# Designing an antibody Fv against UmuD

The target was the error-prone repair protein UmuD from Hydrogenophilus, possibly a single domain of it.

Target sequence: MYSTGFPSPAEHEWEKPLSLDRYLIAHPLATFFMRVGGDSLIAHGIHPGDILIVDRAVTPKVGDWVIAVEAGSFAVRCVERGQPLMVWGVVVGIARKLR

Starting Fv, with heavy (H:) and light (L:) chains each numbered sequentially: VH: QVQLQQSDAELVKPGASVKISCKASGYTFTNYMIHWVKQKPEQGLEWIGYIMPYNGLTKYNEKFKGKATLTADKSSSTAYMQLNSLTSEDSAVYFCKMEPEPYWGQGTTLTVSS VL: DIVMTQSQKFMSTSLGNRVSVTCKASQNVKKFLAWFQQKPGQSPKTLIYSASNRFSGVPDRFTGSGSGTDFTLTINNVQSEDLAEYFCQQDLSPVGTFGGGTKLEIK

Modelled complex:
């Protein structure tokens, strides 16, 4: 009888424990956190109080959610073909507490 | 035009605390950062931390954790930096700087003298 | 922390000349590099953001170039009002670190 796949204090050489930081953050030195203040993006699954995980080292592509600079302020936008944005950083994840 | 107006110079004794203000005017931005920067005459510029006044999030340079506390008042568009347990090493000019619009405050000189 | 290095602490030039201020990052910062000008007794002023974009009101004789780890601020047709210290800063990271500065003198 043998069990694998679960983290332990004495780490397995062939497996690493799941860490949300490791899963969500590819570039720790380039990662910012931003809180969603409004409810205008609920239809897209982005809720008030959500923490956006923003990576400035990622190159934006069509379909990405990004932090853009608009009229001197940060704004959450989706990258669309043919629509130029002043992208500040790419949203690579969302953290939401349900309780 | 956009202005960041900082509080007046401070002369304080070692061990005290001081609270420096940075008032933003000339715009109605809601999502921005205020960065705080320390400048000593021979050591250049050193980043302390940022606050997102409307979002309520802060981030600190590890060197200033416990030394600096950043707060903000959205209703007055004013950011604050409190410096604790002052020593002569804290004597410097302190600037606030806005992002994404990169305007600078005029600086606040802090002199810690026994 | 990402270390920003300005290897020349002092530079001297004549009116009308071209001068280049260099800045090197200890790791790739893409184009997230800003240049600031600070005149004696004044606060810094932003010249360049995103490596090459001039901030509002900055004369076009100031140009920024580079990406990754090596960056240059070029001042063409140097004027007497360009007597200042010039700093780079990376803003890829929340811990936005500064170069040590380069003082420009006009002989």
């Amino acid at each position: 009888m043998y069990s694998t796949g679960f983290p332990s204090p004495a780490e397995h050489e062939w497996e690493k424990p799941l860490s949300l930081d490791r899963y969500l953050i590819a570039h720790p030195l380039a990662t910012f956190f931003m809180r969603v203040g409004g409810d205008s993006l609920i239809a897209h699954g982005i809720h008030p109080g959500d923490i956006l995980i923003v990576d400035r080292a990622v190159t934006p592509k069509v379909g990405d959610w990004v932090i853009a600079v608009e009229a001197g302020s940060f704004a959450v936008r989706c990258v669309e073909r043919g629509q130029p944005l002043m992208v500040w950083g790419v949203v690579v994840g969302i953290a939401r507490k349900l309780r | 035009q956009v202005q960041l107006q900082q509080s007046d110079a401070e002369l304080v004794k070692p061990g005290a605390s001081v609270k420096i203000s940075c008032k933003a005017s000339g715009y109605t931005f809601t999502n921005y950062m205020i960065h705080w920067v320390k400048q000593k005459p021979e050591q250049g510029l050193e980043w302390i931390g940022y606050i997102m006044p409307y979002n309520g999030l802060t981030k600190y340079n590890e060197k200033f954790k416990g030394k600096a506390t950043l707060t903000a008042d959205k209703s007055s568009s004013t950011a604050y930096m409190q410096l604790n347990s002052l020593t002569s090493e804290d004597s410097a000019v302190y600037f606030c700087k806005m992002e994404p619009e990169p305007y600078w405050g005029q600086g606040t000189t802090l002199t810690v003298s026994s | 922390d990402i270390v920003m290095t300005q290897s020349q602490k002092f530079m001297s030039t004549s009116l009308g000349n071209r001068v280049s201020v260099t800045c090197k990052a200890s790791q790739n910062v893409k184009k997230f590099l800003a240049w600031f000008q600070q005149k004696p007794g004044q606060s810094p002023k932003t010249l360049i953001y995103s490596a090459s974009n001039r901030f509002s009101g900055v004369p076009d004789r100031f140009t920024g170039s580079g990406s990754g780890t090596d960056f240059t601020l070029t001042i063409n047709n140097v004027q007497s009002e360009d007597l200042a210290e010039y700093f780079c800063q990376q803003d890829l990271s929340p811990v936005g670190t500064f170069g040590g500065g380069t003082k420009l003198e006009i002989k």

All structures and binding outcomes here were predicted by computation, and none was measured.

## CDR-L3 and CDR-H1 at the target's loops

The first mutant carried L:Ser93→Leu, and the predicted effect was much weaker binding. In the parent sequence, the serine formed a hydrogen bond with the backbone of target Leu29. Leucine has no polar side-chain group to do this, which may have been the problem. The mutant could not be placed reliably on the target, so its contacts were unknown. The edit was dropped.

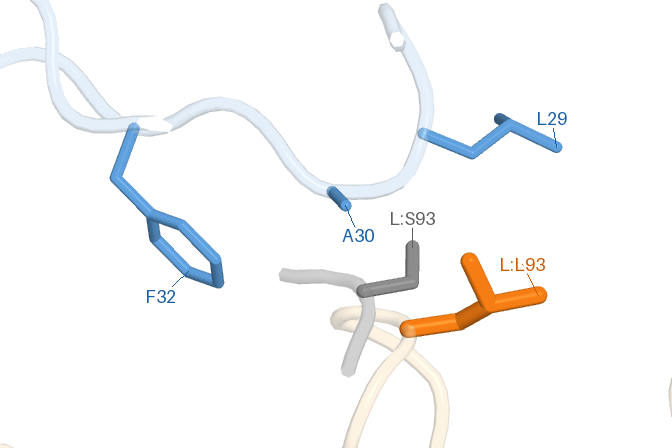
L:Ser93→Leu beside target Leu29, Ala30 and Phe32, with the old side chain in gray, the new one in orange and target residues in blue. The close-ups each come from a single predicted structure, whose polar contacts are dashed; the text goes by what most predictions agree on, which may be fewer bonds.

Swapping in H:Phe29→Ser left the Fv a stronger predicted binder. The phenylalanine in CDR-H1 had rested against target Gly72, whereas the serine formed a hydrogen bond with target Ser73. H:Tyr27 now lay against Gly72 and bonded to its backbone, and H:Asn55 gained a hydrogen bond to the backbone of target Arg35. A glycine-serine stretch offers exposed polar groups and little for a large ring to bury, so the smaller residue probably let the loops fit more closely. This mutant became the parent sequence.

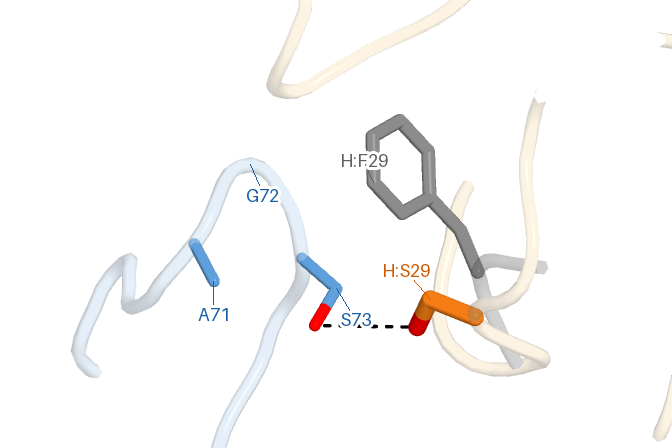
H:Phe29→Ser with target Ala71, Gly72 and Ser73.

In terms of predicted binding, L:Leu92→Glu was a large step backward from the parent sequence. Both side chains in this CDR-L3 position packed against target Ala30, Arg56 and Ala57. Elsewhere, H:Tyr50 gained a hydrogen bond to the backbone of target Phe33, L:Ser93 packed on target Leu29, and H:Pro100 lost touch with target Gly72.

These shifts hardly explained so large a loss. Glutamate might seem a natural partner for Arg56, but it made no salt bridge, and the neighboring L:Asp91 already supplied one. Holding a charge against two alanines was plausibly costly. Leucine was kept.

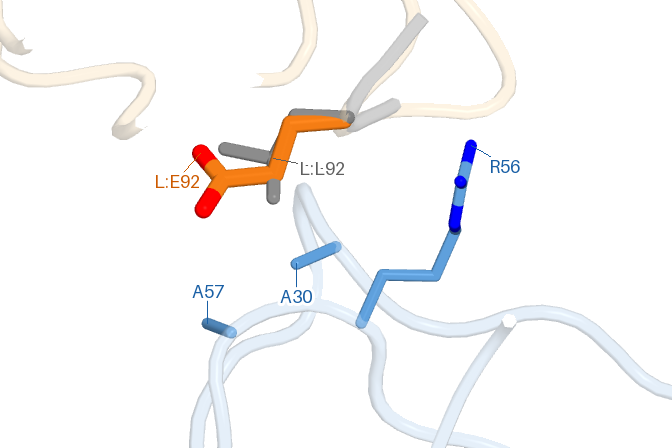
L:Leu92→Glu with target Ala30, Arg56 and Ala57.

## CDR-H3 and the surrounding loops

The next mutant combined H:Met52→Phe, H:Pro100→Ala, L:Lys30→Asn and L:Ser93→Asn, with the expected effect that binding became far weaker. No trustworthy bound structure emerged. In the starting complex, H:Met52 had touched target Met34, and H:Pro100 had lain against target Val69, Gly72, Ser73 and Phe74. L:Lys30 and L:Ser93 had bonded to the backbones of target Ala57 and Leu29, respectively. Alanine would offer less surface and rigidity than proline, and asparagine has a shorter reach than lysine, but no single edit could be blamed. None was retained.

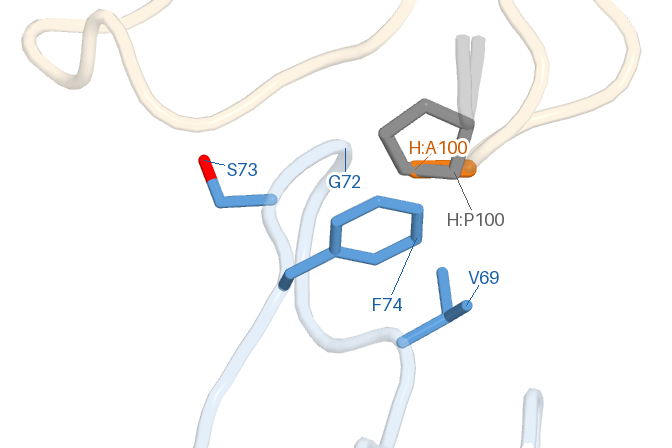
H:Pro100→Ala with target Val69, Gly72, Ser73 and Phe74.

Swapping in H:Met33→Phe, H:Pro100→Ser, H:Glu101→His and L:Pro94→Tyr together gave a much weaker predicted binder. H:Phe33 kept the methionine's contacts with target Phe32, Phe74 and Trp88 and added Met34. H:Ser100 still touched target Phe74 but no longer Val69, and both it and H:His101 bonded to the backbone of target Gly72. L:Tyr94 stayed against target Phe32, left Thr31 and formed a backbone-to-backbone hydrogen bond with Leu29.

Other contacts appeared, including a hydrogen bond from L:Lys30 to target Thr59. However, H:Tyr27 and H:Ser29 lost their hold on target Gly72 and Ser73. Removing two prolines while adding bulk may have reshaped the loops, at a cost that the new bonds could not repay. The parent sequence was unchanged.

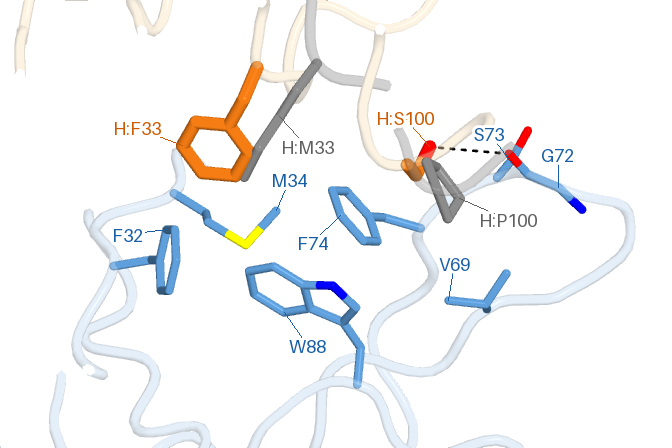
H:Met33→Phe and H:Pro100→Ser with target Phe32, Met34, Val69, Gly72, Ser73, Phe74 and Trp88.

## Around target Arg35, Phe74 and Ala57

For predicted binding, H:Asn55→Asp was an improvement over the parent sequence. Like the asparagine, the aspartate in CDR-H2 packed against target Arg35 and formed a hydrogen bond with its backbone. H:Tyr27 gained a bond to the backbone of target Ser73, and H:Tyr54 came to rest on target Gly37. The edit preserved the side chain's shape while placing a negative charge near an arginine. That attraction may have helped, although no salt bridge was seen. The edit was carried forward.

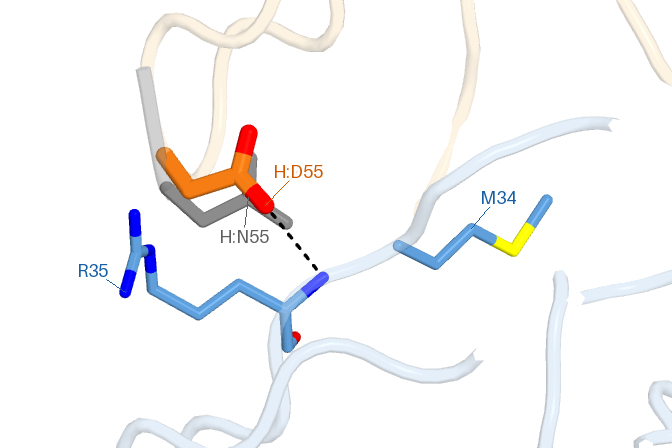
H:Asn55→Asp with target Met34 and Arg35.

The modelled effect of combining H:Tyr32→Asn, H:Met33→Gly, L:Lys30→Gly and L:Leu92→Ser was a severe weakening of binding. The prediction did not settle on a dependable complex. H:Tyr32 had only grazed target Phe74, but H:Met33 had packed against the target's aromatic Phe32, Phe74 and Trp88. L:Lys30 and L:Leu92 had both contacted target Ala57. Every replacement was smaller, so the mutant probably lost packing on both chains, and the two glycines may also have loosened the loops. All four edits were discarded.

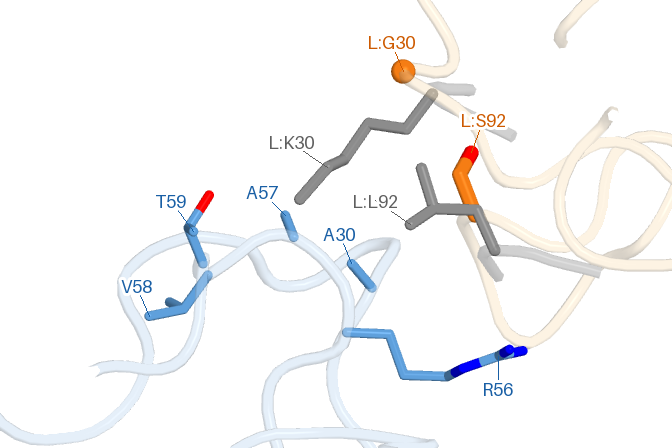
L:Leu92→Ser and L:Lys30→Gly with target Ala30, Arg56, Ala57, Val58 and Thr59.

## CDR-H2 and CDR-H3 along the target's strands and turn

Swapping in H:Leu57→Ile left the Fv about as good a binder in the prediction. The leucine had packed on target Met34, and the isoleucine touched both Met34 and Arg35. The two side chains are equally large and similarly nonpolar, and the different branching apparently mattered little. The parent sequence kept leucine.

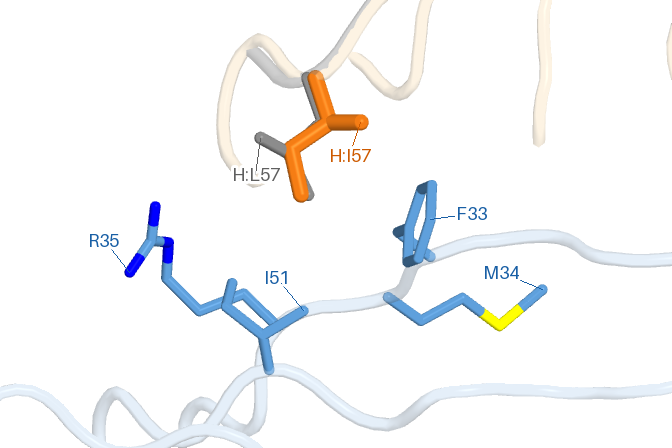
H:Leu57→Ile with target Phe33, Met34, Arg35 and Ile51.

In terms of computed binding, H:Glu101→Met was neither a gain nor a loss. Either side chain lay against target Gly72, although in the mutant H:Pro100 lost its contact there and H:Tyr27 lost its bond to the target Ser73 backbone. The glutamate had formed no salt bridge with the target, which suggested that its charge was dispensable. The edit was not adopted.

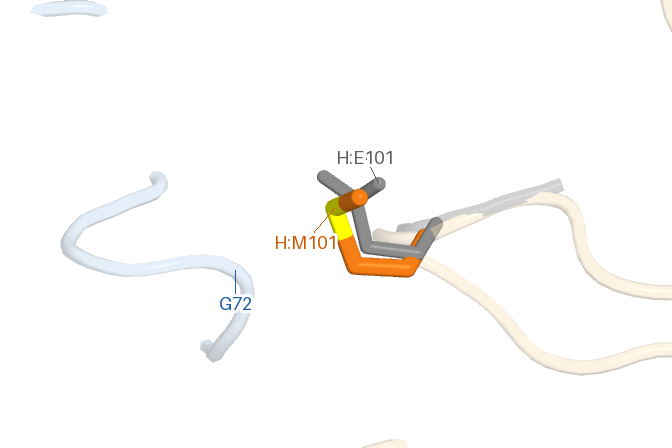
H:Glu101→Met with target Gly72.

The predicted effect of H:Tyr50→Thr was weaker binding. The tyrosine ring had packed against target Phe32, while threonine made no lasting contact with the target. The bond from H:Tyr27 to the target Ser73 backbone also disappeared, but the same had happened without penalty in the previous mutant. Loss of aromatic packing was therefore the more plausible cause, and tyrosine stayed.

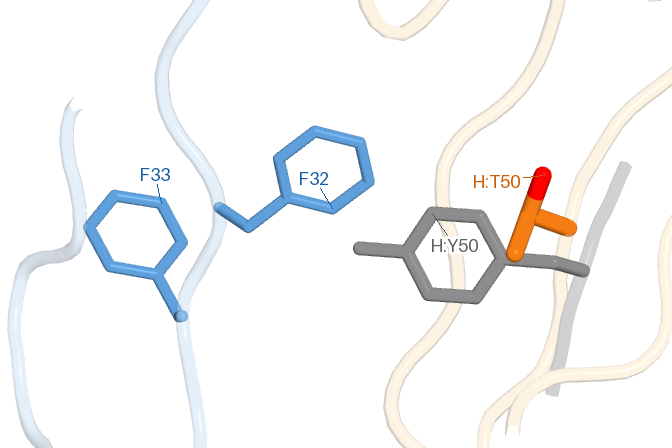
H:Tyr50→Thr with target Phe32 and Phe33.

With H:Pro53→Val swapped in, the Fv was predicted to bind about equally well. Neither residue made a consistent contact with the target, though H:Leu57 picked up packing against target Phe33. This part of CDR-H2 seemed not to depend on proline's rigid ring. The parent sequence remained as it was.

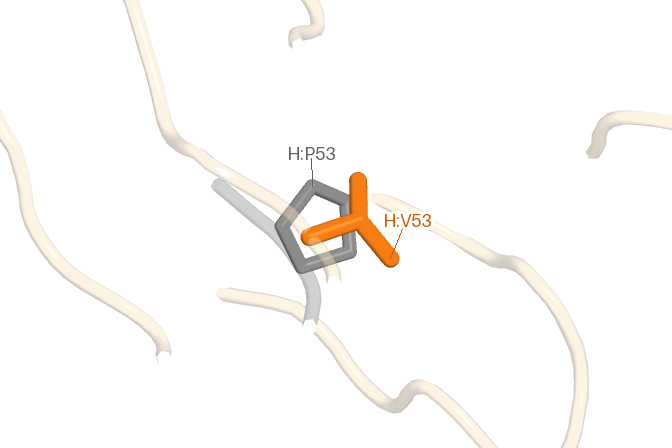
H:Pro53→Val, with no target residue near enough to be drawn.

## The heavy- and light-chain edges of the interface

Taken together, H:Tyr32→Leu, H:Tyr54→Phe, L:Lys30→Arg and L:Ser93→Phe were a step backward in predicted binding. H:Leu32 brushed target Phe74 as lightly as the tyrosine had. H:Phe54 still packed on target Gly37 but lacked the tyrosine's hydrogen bond to its backbone. L:Arg30 stayed against target Ala57, with its hydrogen bonding shifted from that residue's backbone to those of Arg56 and Val58. L:Phe93 traded the bond to target Leu29 for packing on Leu29 and Ala30, and H:Leu57 touched target Phe33.

The two lost hydroxyl bonds were plausible causes, though the edits were not separated. A large residue could evidently fit at L:93 in this setting, so crowding alone was an unlikely explanation for the earlier leucine result. The mutant was set aside.

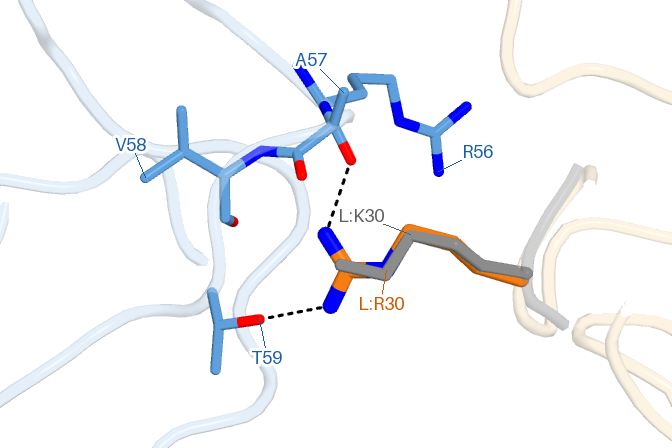
L:Lys30→Arg with target Arg56, Ala57, Val58 and Thr59.

Together, H:Met52→Asn, H:Leu57→Ile, L:Phe32→Tyr and L:Gly96→Gln were predicted to give stronger binding. H:Met52 had by then been packing on target Phe74, which the asparagine only skimmed. H:Ile57 spread across target Phe33, Met34 and Arg35, where leucine had touched only Met34. L:Tyr32 lay against target Arg56 just as the phenylalanine had, and neither residue at L:96 held a contact with the target. H:Tyr27 lost its bond to the target Ser73 backbone.

The contacts did not clearly account for the gain. Isoleucine had been neutral alone, so the benefit presumably came from the other edits or from the combination. All four entered the parent sequence.

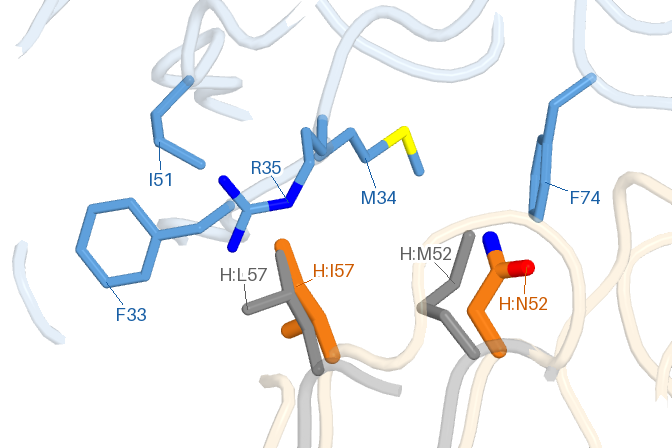
H:Leu57→Ile and H:Met52→Asn with target Phe33, Met34, Arg35, Ile51 and Phe74.

Swapping in H:Ser29→Ala, H:Asp55→Trp, H:Ile57→Leu and H:Pro100→Gly left a far weaker predicted binder, whose position on the target was uncertain. Alanine removed the hydroxyl that had bonded to target Ser73, and tryptophan put a bulky neutral ring where aspartate had met target Arg35. Leucine, tolerated earlier, replaced the isoleucine lying along target Phe33 to Arg35. Glycine removed the ring that had packed on target Val69, Gly72 and Phe74. Several of these could have contributed, and none was kept.

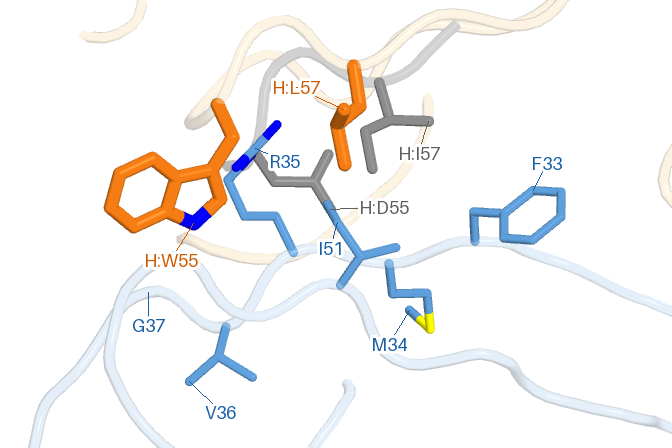
H:Asp55→Trp and H:Ile57→Leu with target Phe33, Met34, Arg35, Val36, Gly37 and Ile51.

Relative to the parent sequence, H:Asn31→Phe was a step backward in modelled binding. The asparagine had packed on target Phe74 and bonded to its backbone through both its own backbone and its side chain. Phenylalanine kept the backbone bond and packed more widely, on target Met34, Ile67, Phe74 and Ala75, but could not form the side-chain bond. H:Ile57 also lost target Phe33, and H:Pro100 lost target Gly72. The added nonpolar contact apparently did not make up for these losses, so asparagine was retained.

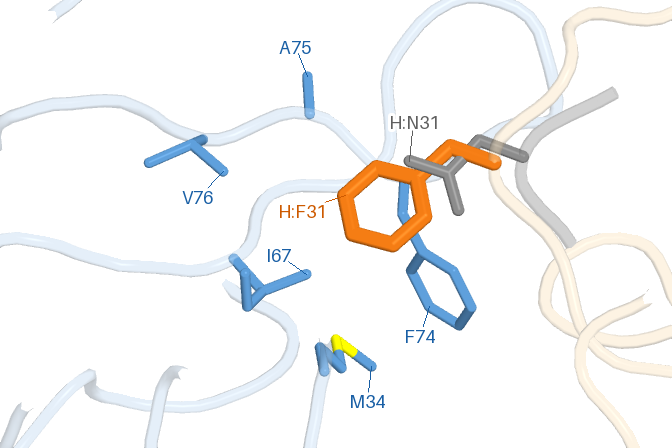
H:Asn31→Phe with target Met34, Ile67, Phe74, Ala75 and Val76.

## The complete interface

The best design carried H:Phe29→Ser, H:Met52→Asn, H:Asn55→Asp, H:Leu57→Ile, L:Phe32→Tyr and L:Gly96→Gln. It was predicted to bind far better than the starting Fv, with a confidently modelled interface.

Final sequence: VH: QVQLQQSDAELVKPGASVKISCKASGYTSTNYMIHWVKQKPEQGLEWIGYINPYDGITKYNEKFKGKATLTADKSSSTAYMQLNSLTSEDSAVYFCKMEPEPYWGQGTTLTVSS VL: DIVMTQSQKFMSTSLGNRVSVTCKASQNVKKYLAWFQQKPGQSPKTLIYSASNRFSGVPDRFTGSGSGTDFTLTINNVQSEDLAEYFCQQDLSPVQTFGGGTKLEIK

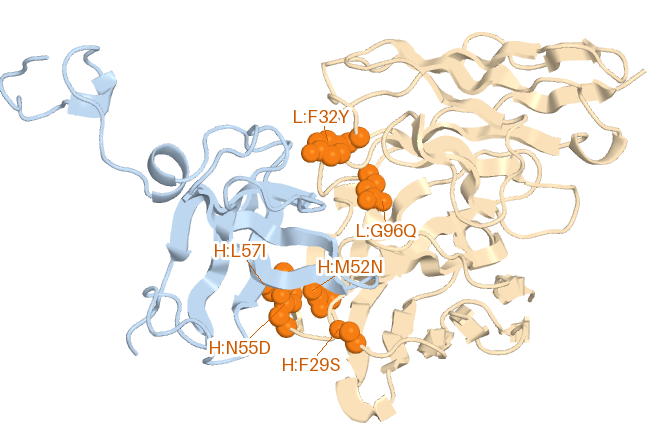
The final complex, with the target in pale blue, the binder in pale orange and side chains that differ from the start as orange spheres.

The predictions favored small polar side chains along target Gly72 to Phe74, namely serine at H:29 and asparagine at H:31, with H:Tyr27 and H:Pro100 packed alongside. The target's aromatic Phe32, Phe74 and Trp88 were covered by H:Met33, and Phe32 also by L:Pro94 and the ring of H:Tyr50. Near target Arg35, aspartate was preferred to asparagine at H:55, with a branched nonpolar residue at H:57.

In the final model, target Arg56 formed salt bridges with L:Asp91 and H:Glu99, and the latter also bonded to target Trp88. Neither acid was edited, so their importance was inferred from structure alone. Nearby, the predictions favored nonpolar leucine at L:92 and serine at L:93, while L:Lys30 bonded to the target Ala57 backbone. H:53 and H:101 each tolerated a nonpolar replacement.

The predictions argued against a negative charge at L:92, a short side chain at H:50, and trading the backbone-binding polar groups at H:31 or L:93 for hydrophobic bulk. Every mutant that replaced H:Pro100 also fared much worse in the predictions, but each carried other edits, so the case for keeping that proline was less certain.